Interviewer: What is the starting design, and how does it sit?

The target, a tetratricopeptide repeat-containing protein from Roseateles: MPKFHSLLHSCCIVLAALTSTALHAAALEDAQALWASGKRDQAIQAAENALKTTPDDPRLRFTLGTMLMEQRQLERARVIFTSLIEDYPDLADPYNNLAVIHAARGEYEAARQSLTRALELQPDHAQAQENLGDVLMRLAQQAYERALKQPLGDDSALRLKLQRVSDLNNGKRPAS

The starting antibody Fv: VH: EVQLVESGGGLVQPGGSLRLSCAASGFTIDYGPIHWVRQAPGKGLEWVASIYPWFGSIYYADSVKGRFTISADTSKNTAYLQMNSLRAEDTAVYYCARSQGPRGLAYWGQGTLVTVSS VL: DIQMTQSPSSLSASVGDRVTITCRASQSIGSYLAWYQQKPGKAPKLLIYSASSLQSGVPSRFSGSRSGTDFTLTISSLQPEDFATYYCQQYLNKPRTFGQGTKVEIK

The two are predicted to dock like this:
């Protein structure tokens, strides 16, 4: 009889947890499905509504942040990723996305700092490594532009470096 | 109610392998990180590994990197620690634990003993 | 790695005493510091998180504070059930390092 009583208690606990878990999983999946079908405002609203029920869900917070970032609502996205960093300081993904927001604003040193943190946490994060490369190329372009404002004699090599990095940053492929 | 139950501990020879399980109930392991922390007999606590199952982020202490593998099976709501190339200094009680937001390790299992001895 | 140095290693105190345990981080960890209580044969129990926030269900005689990289756990009036070993842990960076522990004995 103790085993039946324990099993019934476990079933009741499991049913309650499954109901709550299934509702949260369906809400996240529903928001992602709306997004994938192009119903972006509805997807954002669905994620926001789900967060009223489970405000601590980091999956849902992160997903909402990425949706907002894609819709160019950068300040709202920044607030979400910053709050995730405060709650989960050893999670690399929010730092990478925060760096993308900084780069979209032209804030390349802040972007570099966020990417450095992401790579400290997860050194094999391929997207963060590529993003760091892109940010460093933007910083290099800015430094060359500043150097050309105060030229010291023959600046033809510096102008070539600036041209090459500018072409890379603008998506041009050099002729080989 | 959040519960974590470790299992799979036992006696193993140096160089051997063992898999620990951490069965979770009252939450889904996708919601946040699961951690393994160990305590050698009469010694302090040592963090071993962490996983964020949904994000796919995995971290190891240097002392176990390359020998231990943390994983999660969401369908069973269970995290695992695969321990290979075991050494005498791996002898400890192994706890799984869960952090929730900014709160450090709020939930702990009762631990499972691993003894590595010739 | 961030080293966490606890002091003292052990102490003895009487019921009703104010007890203070300190923990120093080898570099800045902000407020990402937790305190745990562990009784013999039991899993650790979270007391304080974010340096000074009291975990739900923990008696108000426990408190935490931060000054730079120095952190303090205070028990304002020691009770017989407070016999335990206490650990700090930083959780800003991996590895999530623990202090070596402080054993509190009740006279």
């Amino acid at each position: 009889m103790p085993k039946f009583h324990s099993l019934l208690h476990s079933c009741c606990i499991v049913l309650a947890a499954l109901t709550s878990t299934a509702l949260h999983a369906a809400a996240l999946e529903d928001a992602q499905a709306l997004w994938a079908s192009g119903k972006r405002d509805q997807a954002i609203q669905a994620a926001e509504n789900a967060l009223k029920t489970t405000p601590d869900d980091p999956r849902l917070r992160f997903t909402l942040g990425t949706m907002l970032m894609e819709q160019r609502q950068l300040e709202r996205a920044r607030v979400i990723f910053t709050s995730l960093i405060e709650d989960y300081p050893d999670l690399a993904d929010p730092y990478n996305n925060l760096a993308v927001i900084h780069a979209a604003r032209g804030e390349y040193e802040a972007a570099r700092q966020s990417l450095t943190r992401a790579l400290e946490l997860q050194p094999d994060h391929a997207q963060a490594q590529e993003n760091l490369g892109d940010v460093l190329m933007r910083l290099a372009q800015q430094a060359y532009e500043r150097a050309l404002k105060q030229p010291l004699g023959d600046d033809s090599a510096l102008r070539l470096k600036l041209q090459r990095v500018s072409d890379l940053n603008n998506g041009k492929r050099p002729a080989s | 109610e959040v519960q974590l139950v470790e299992s799979g501990g036992g006696l193993v020879q140096p160089g051997g392998s063992l898999r620990l399980s951490c069965a979770a109930s009252g939450f889904t392991i996708d919601y946040g990180p699961i951690h393994w922390v160990r305590q050698a007999p009469g010694k302090g606590l040592e963090w071993v590994a962490s996983i964020y199952p949904w994000f796919g982020s995995i971290y190891y202490a240097d002392s176990v990197k390359g020998r231990f593998t943390i994983s999660a099976d969401t369908s069973k709501n269970t995290a695992y620690l695969q321990m290979n190339s075991l050494r005498a200094e791996d002898t400890a009680v192994y706890y799984c634990a869960r952090s929730q937001g900014p709160r450090g390790l709020a939930y702990w299992g009762q631990g499972t003993l691993v003894t590595v001895s010739s | 790695d961030i080293q966490m140095t606890q002091s003292p290693s052990s102490l003895s105190a009487s019921v009703g005493d104010r007890v203070t345990i300190t923990c120093r981080a080898s570099q800045s960890i902000g407020s990402y510091l937790a305190w745990y209580q562990q009784k013999p044969g039991k899993a650790p129990k979270l007391l304080i998180y974010s340096a000074s926030s009291l975990q739900s269900g923990v008696p108000s005689r426990f408190s935490g504070s931060r000054s730079g990289t120095d952190f303090t756990l205070t028990i304002s009036s020691l009770q017989p059930e407070d016999f335990a070993t206490y650990y700090c842990q930083q959780y800003l960076n991996k590895p999530r390092t623990f202090g070596q522990g402080t054993k509190v004995e009740i006279k």

Designer: Every structure and binding effect here is computed, not measured. Numbering runs sequentially along each chain, and residues without a heavy or light label are the target's.

Heavy CDR-H1 lies against Thr21, His24 and Arg59. The aromatic heavy Tyr52, Trp54 and Phe55 cover a largely hydrophobic surface including Leu28, Phe62, Tyr88 and Leu91. CDR-H3 meets Asp87 and Tyr88, while the light chain reaches Pro89, Asp90, Arg117 and Leu121.

Interviewer: What does light Arg96→Ile do?

Designer: Predicted binding is essentially unchanged. The arginine forms a salt bridge with the target's Asp90, whereas isoleucine finds no stable partner. That bridge may contribute little overall, but arginine stays.

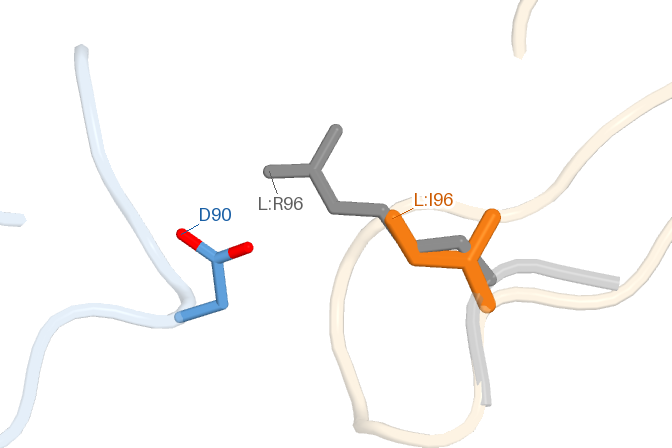
Light Arg96→Ile near Asp90, with the old side chain gray, the new one orange and target residues blue. In every panel, a dashed line is a polar contact in that particular model; the text goes by what most predictions agree on, which may be fewer bonds.

Interviewer: And heavy Tyr31→Glu?

Designer: It is predicted to boost binding, and becomes the working design. Glutamate keeps the tyrosine's hydrogen bond and packing with His24, but gives up Arg59 and sits near the like-charged Asp57. Elsewhere, heavy Gln100 gains contact with Asp56, and light Tyr32 with Glu86. Those additions may outweigh the repulsion, since the local contacts alone don't explain the gain.

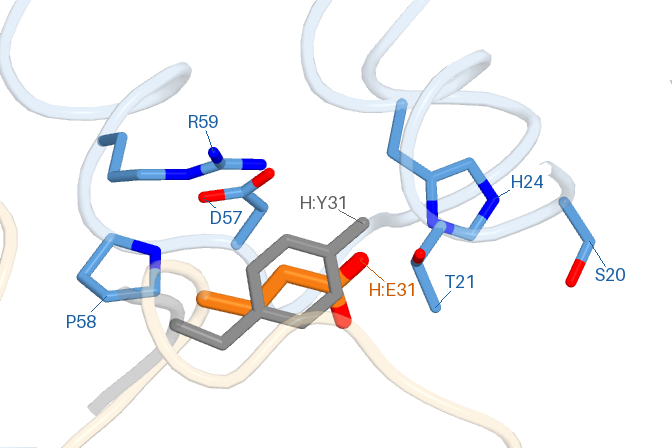
Heavy Tyr31→Glu beside the target's His24, Asp57 and Arg59.

Interviewer: How about heavy Thr28→Ile + heavy Gly32→Ala + heavy Tyr52→Arg + light Asn93→Gln?

Designer: This mutant is predicted to diminish binding sharply, and cannot be placed reliably on the target. The original residues supply hydrogen bonds to Thr21, Asp90 and Arg117. Arginine may suit the Tyr88 and Leu91 surface poorly, or alanine may crowd the loop, but no single mutation can be blamed.

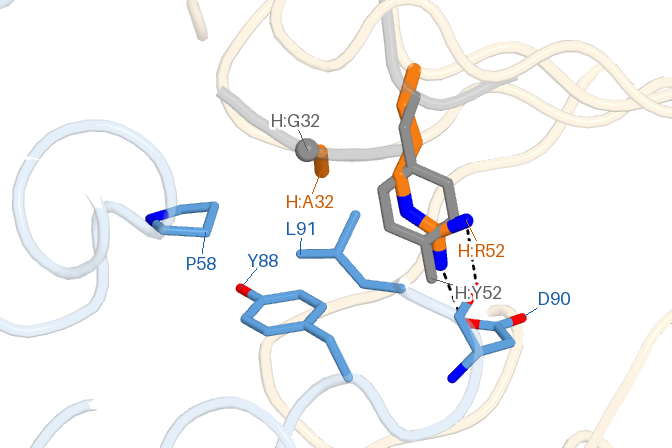
Heavy Tyr52→Arg and heavy Gly32→Ala with the target's Pro58, Tyr88, Asp90 and Leu91.

Interviewer: What happens with heavy Asp30→Trp?

Designer: The change is predicted to diminish binding. Both side chains rest against Arg59, but with tryptophan, heavy Glu31 loses His24 and heavy Gln100 loses Asp56. The bulky ring probably disturbs its neighbours, and it removes a negative charge beside an arginine.

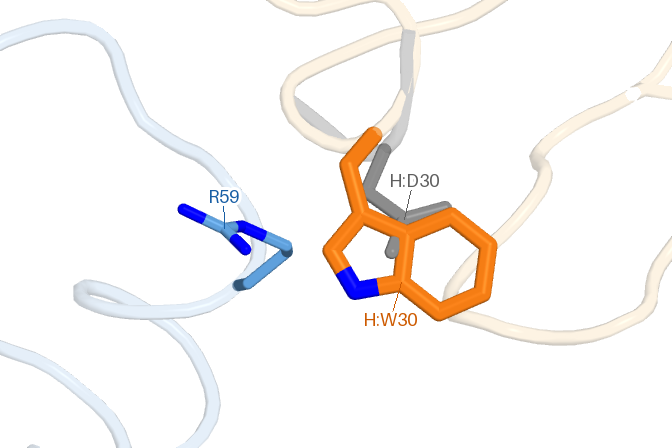
Heavy Asp30→Trp next to the target's Arg59.

Interviewer: And heavy Thr28→Ser?

Designer: Binding is expected to stay about level, so threonine remains. It packs against Thr21 and hydrogen-bonds to its backbone, while serine only grazes that residue, and heavy Gln100 again loses Asp56. Apparently neither of those lost interactions is essential.

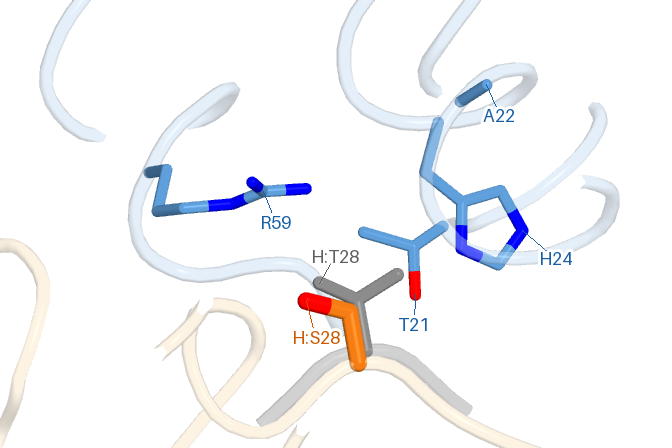
Heavy Thr28→Ser near the target's Thr21 and His24.

Interviewer: What about heavy Thr28→Pro?

Designer: Proline is predicted to boost binding, and joins the working design. It gives up the hydrogen bond but lies against both Thr21 and His24, and its ring may stiffen the loop. Heavy Glu31 stops packing on His24, while light Tyr32 gains a hydrogen bond to the Glu86 backbone and light Leu92 reaches Pro89. Shape seems to matter more here than a hydroxyl.

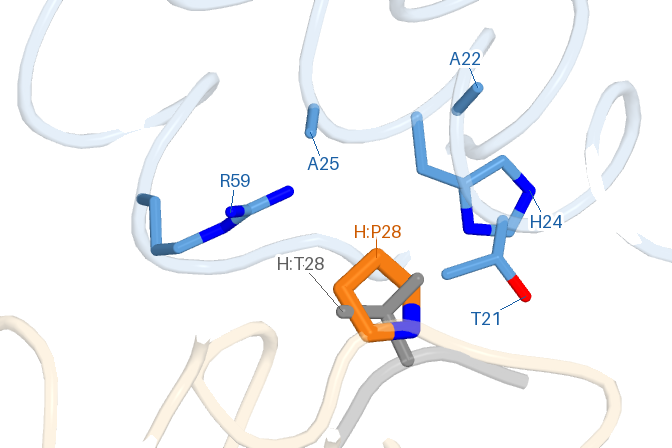
Heavy Thr28→Pro with the target's Thr21, His24 and Arg59.

Interviewer: How does light Leu92→Phe fare?

Designer: It leaves predicted binding much the same, and is not adopted. The backbone hydrogen bond to Arg117 persists, while side-chain packing moves from Pro89 to Arg117. Light Tyr91 picks up Pro89 and heavy Arg103 forms a salt bridge with Asp56, but light Tyr32 loses its Glu86 hydrogen bond. The exchanges seem to cancel.

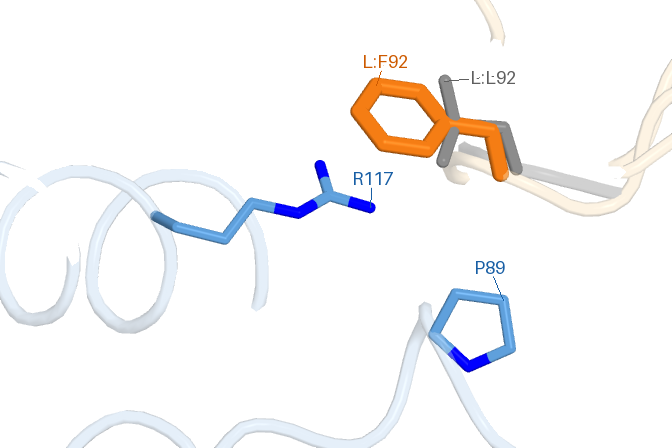
Light Leu92→Phe with the target's Pro89 and Arg117.

Interviewer: And heavy Tyr52→Lys + heavy Gly101→Lys + heavy Pro102→Ala + light Leu92→Asp?

Designer: Together they are predicted to diminish binding severely, leaving no dependable arrangement of the complex. All four original residues touch the target between Asp87 and Leu91. Three new charges and an altered CDR-H3 backbone could disrupt that fit, though their effects can't be separated.

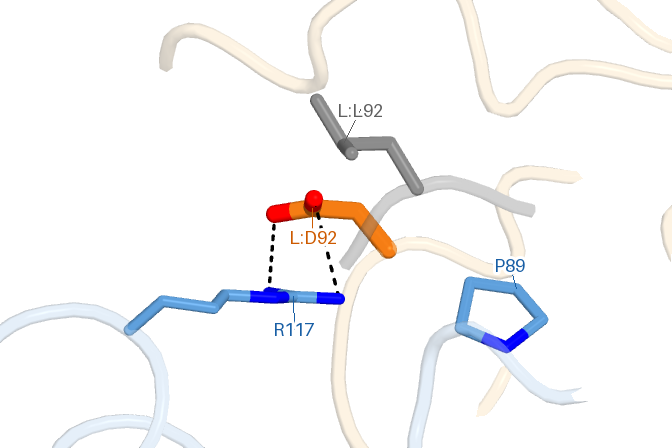
Light Leu92→Asp with the target's Pro89 and Arg117.

Interviewer: What does heavy Gly32→Asp do?

Designer: It is predicted to diminish binding greatly. Glycine just brushes Pro58, whereas aspartate hydrogen-bonds to Tyr88. However, heavy Glu31 loses contact with Asp57, heavy Tyr52 its packing on Asp90, and heavy Trp54 its contact with Leu28. There is probably too little room for a side chain, and one new hydrogen bond doesn't compensate.

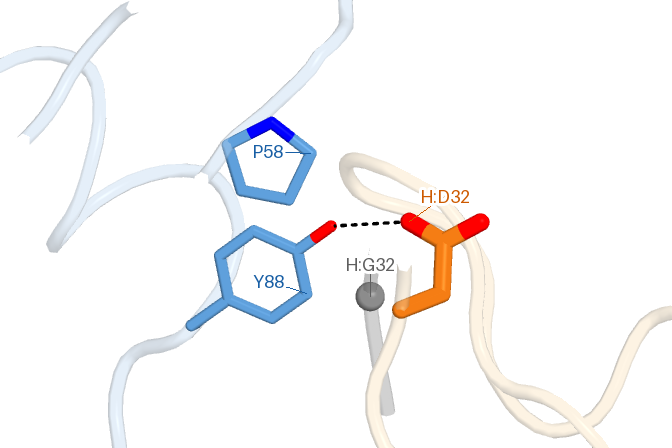
Heavy Gly32→Asp near the target's Pro58 and Tyr88.

Interviewer: And heavy Glu31→Leu?

Designer: Leucine is predicted to diminish binding. In the working design, glutamate hydrogen-bonds to His24 and touches Asp57 and Arg59, while leucine keeps only Asp57. Heavy Gln100 also loses Asp56. Relieving the charge repulsion seems worth less than having a polar group near His24 and Arg59.

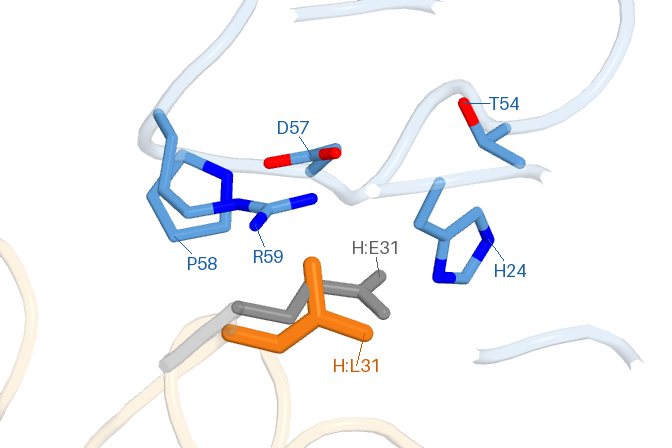
Heavy Glu31→Leu among the target's His24, Asp57 and Arg59.

Interviewer: How about light Tyr32→Trp?

Designer: No real change in binding is predicted, so tyrosine stays. Both rings hydrogen-bond to the Glu86 backbone and lie against Glu86 and Pro89, while light Tyr91 takes over a Pro89 contact from light Leu92. Either aromatic donor appears to serve.

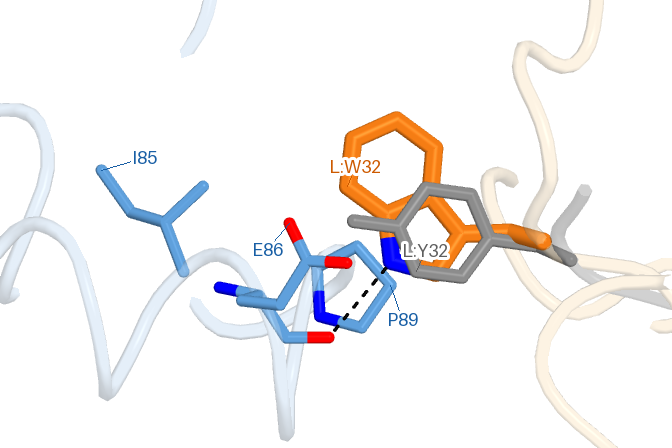
Light Tyr32→Trp against the target's Glu86 and Pro89.

Interviewer: What of heavy Pro28→Thr + heavy Glu31→Trp + heavy Tyr52→Phe + heavy Trp54→Phe?

Designer: The combination is predicted to diminish binding. Heavy Thr28 loses the proline's hold on Thr21 and His24, and heavy Trp31 adds Thr54 but lacks the His24 hydrogen bond. Heavy Phe52 trades Asp90 for Pro58, and heavy Phe54 keeps Arg59 while losing Leu28 and Phe62. Undoing the helpful proline plausibly contributes, but this mutant doesn't isolate it.

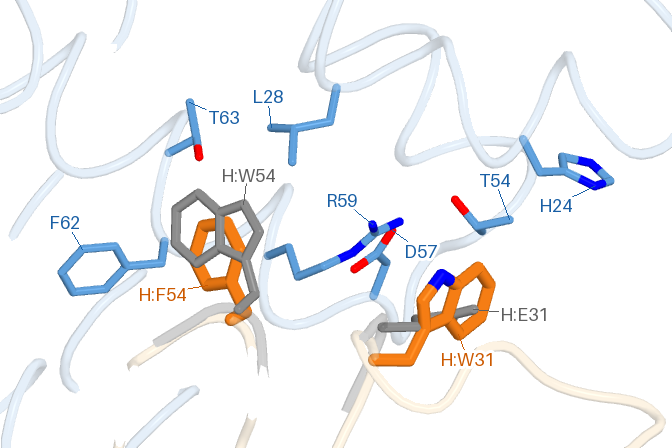
Heavy Glu31→Trp and heavy Trp54→Phe with the target's His24, Leu28, Asp57, Arg59 and Phe62.

Interviewer: And heavy Tyr52→Phe + heavy Trp54→Phe + heavy Pro102→Lys + light Leu92→Phe?

Designer: This set is predicted to boost binding, and becomes the working design. Heavy Phe52 again trades Asp90 for Pro58, keeping Tyr88 and Leu91, while heavy Phe54 retains Leu28 and Arg59 but not Phe62. Heavy Lys102 adds Glu86 to the proline's Asp87 contact, putting a positive charge beside two acids. Light Phe92 packs against Arg117 instead of Pro89.

Elsewhere, the heavy Phe27 backbone hydrogen-bonds to Thr21, though heavy Tyr59 loses its bond to Asp90. The two heavy phenylalanines also appear in the previous mutant, so context matters, and no one mutation earns the credit.

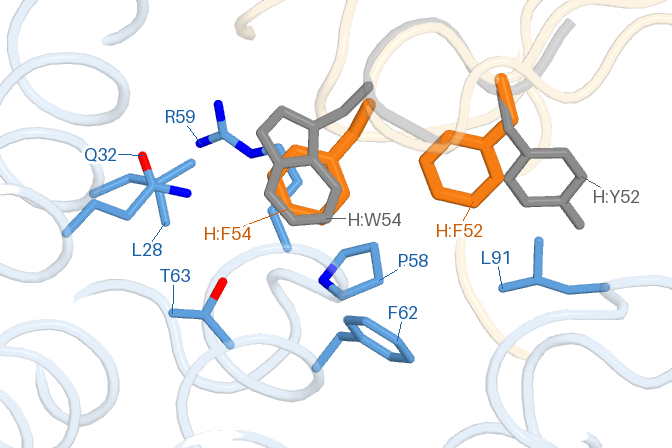
Heavy Trp54→Phe and heavy Tyr52→Phe with the target's Leu28, Pro58, Arg59, Phe62 and Leu91.

Interviewer: What does heavy Ile29→Val change?

Designer: Predicted binding holds steady. Neither residue makes lasting contact with the target, so trimming a methyl group probably matters little. Isoleucine is kept.

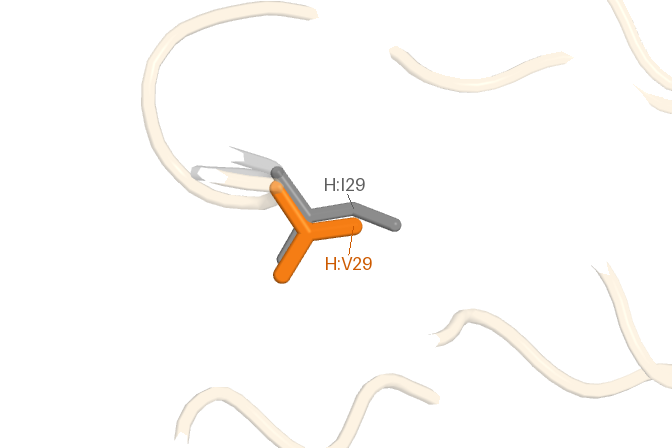
Heavy Ile29→Val, with no target residue close enough to draw.

Interviewer: And heavy Phe27→Tyr + heavy Pro33→Glu + heavy Phe54→Met + light Arg96→Phe?

Designer: These are predicted to diminish binding substantially. Heavy Tyr27 loses the Thr21 hydrogen bond, and heavy Met54 exchanges Leu28 for Phe62. Heavy Glu33 gives up Tyr88 and approaches Asp90, just as light Phe96 replaces the salt bridge there with packing. Two acids meeting without that arginine may be costly, despite a new salt bridge from heavy Glu31 to Arg59, but the cause isn't isolated.

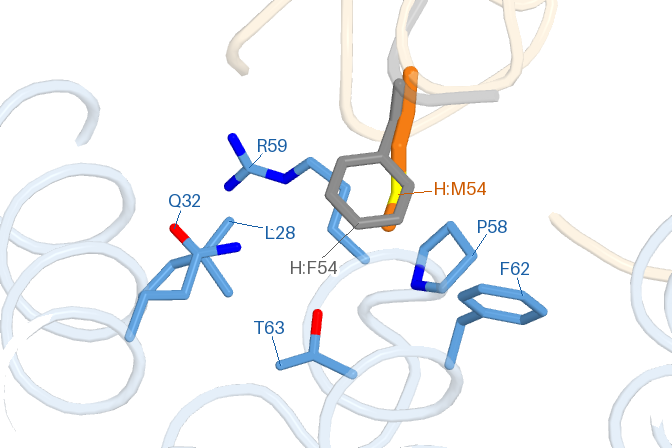
Heavy Phe54→Met with the target's Leu28, Arg59 and Phe62.

Interviewer: Which design comes out best overall?

Designer: It carries heavy Thr28→Pro + heavy Tyr31→Glu + heavy Tyr52→Phe + heavy Trp54→Phe + heavy Pro102→Lys + light Leu92→Phe. It is predicted to boost binding greatly over the start, with a confidently modelled interface.

Its sequence: VH: EVQLVESGGGLVQPGGSLRLSCAASGFPIDEGPIHWVRQAPGKGLEWVASIFPFFGSIYYADSVKGRFTISADTSKNTAYLQMNSLRAEDTAVYYCARSQGKRGLAYWGQGTLVTVSS VL: DIQMTQSPSSLSASVGDRVTITCRASQSIGSYLAWYQQKPGKAPKLLIYSASSLQSGVPSRFSGSRSGTDFTLTISSLQPEDFATYYCQQYFNKPRTFGQGTKVEIK

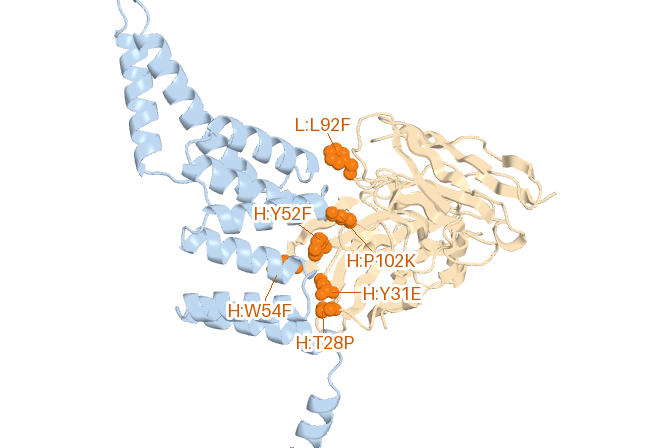
The whole final complex, with the target pale blue, the binder pale orange and side chains that differ from the start as orange spheres.

Interviewer: So what does this target want from a binder?

Designer: The predictions favor proline at heavy 28 against Thr21 and His24, acidic residues at heavy 30 and 31 near Arg59, and glycine at heavy 32. Aromatics at heavy 52, 54 and 55 cover Leu28, Pro58, Phe62, Tyr88 and Leu91, with heavy Pro33 and the Gly101 backbone also holding Tyr88. Lysine at heavy 102 suits Glu86 and Asp87, at least in combination. On the light chain, they favor an aromatic donor at 32 and leucine or phenylalanine at 92, with light Asn93 bonding to Arg117.

They disfavor tryptophan at heavy 30, leucine at heavy 31 and especially aspartate at heavy 32. Positive charge at heavy 52 and an acid facing Asp90 also look risky, though that evidence comes only from combined mutations.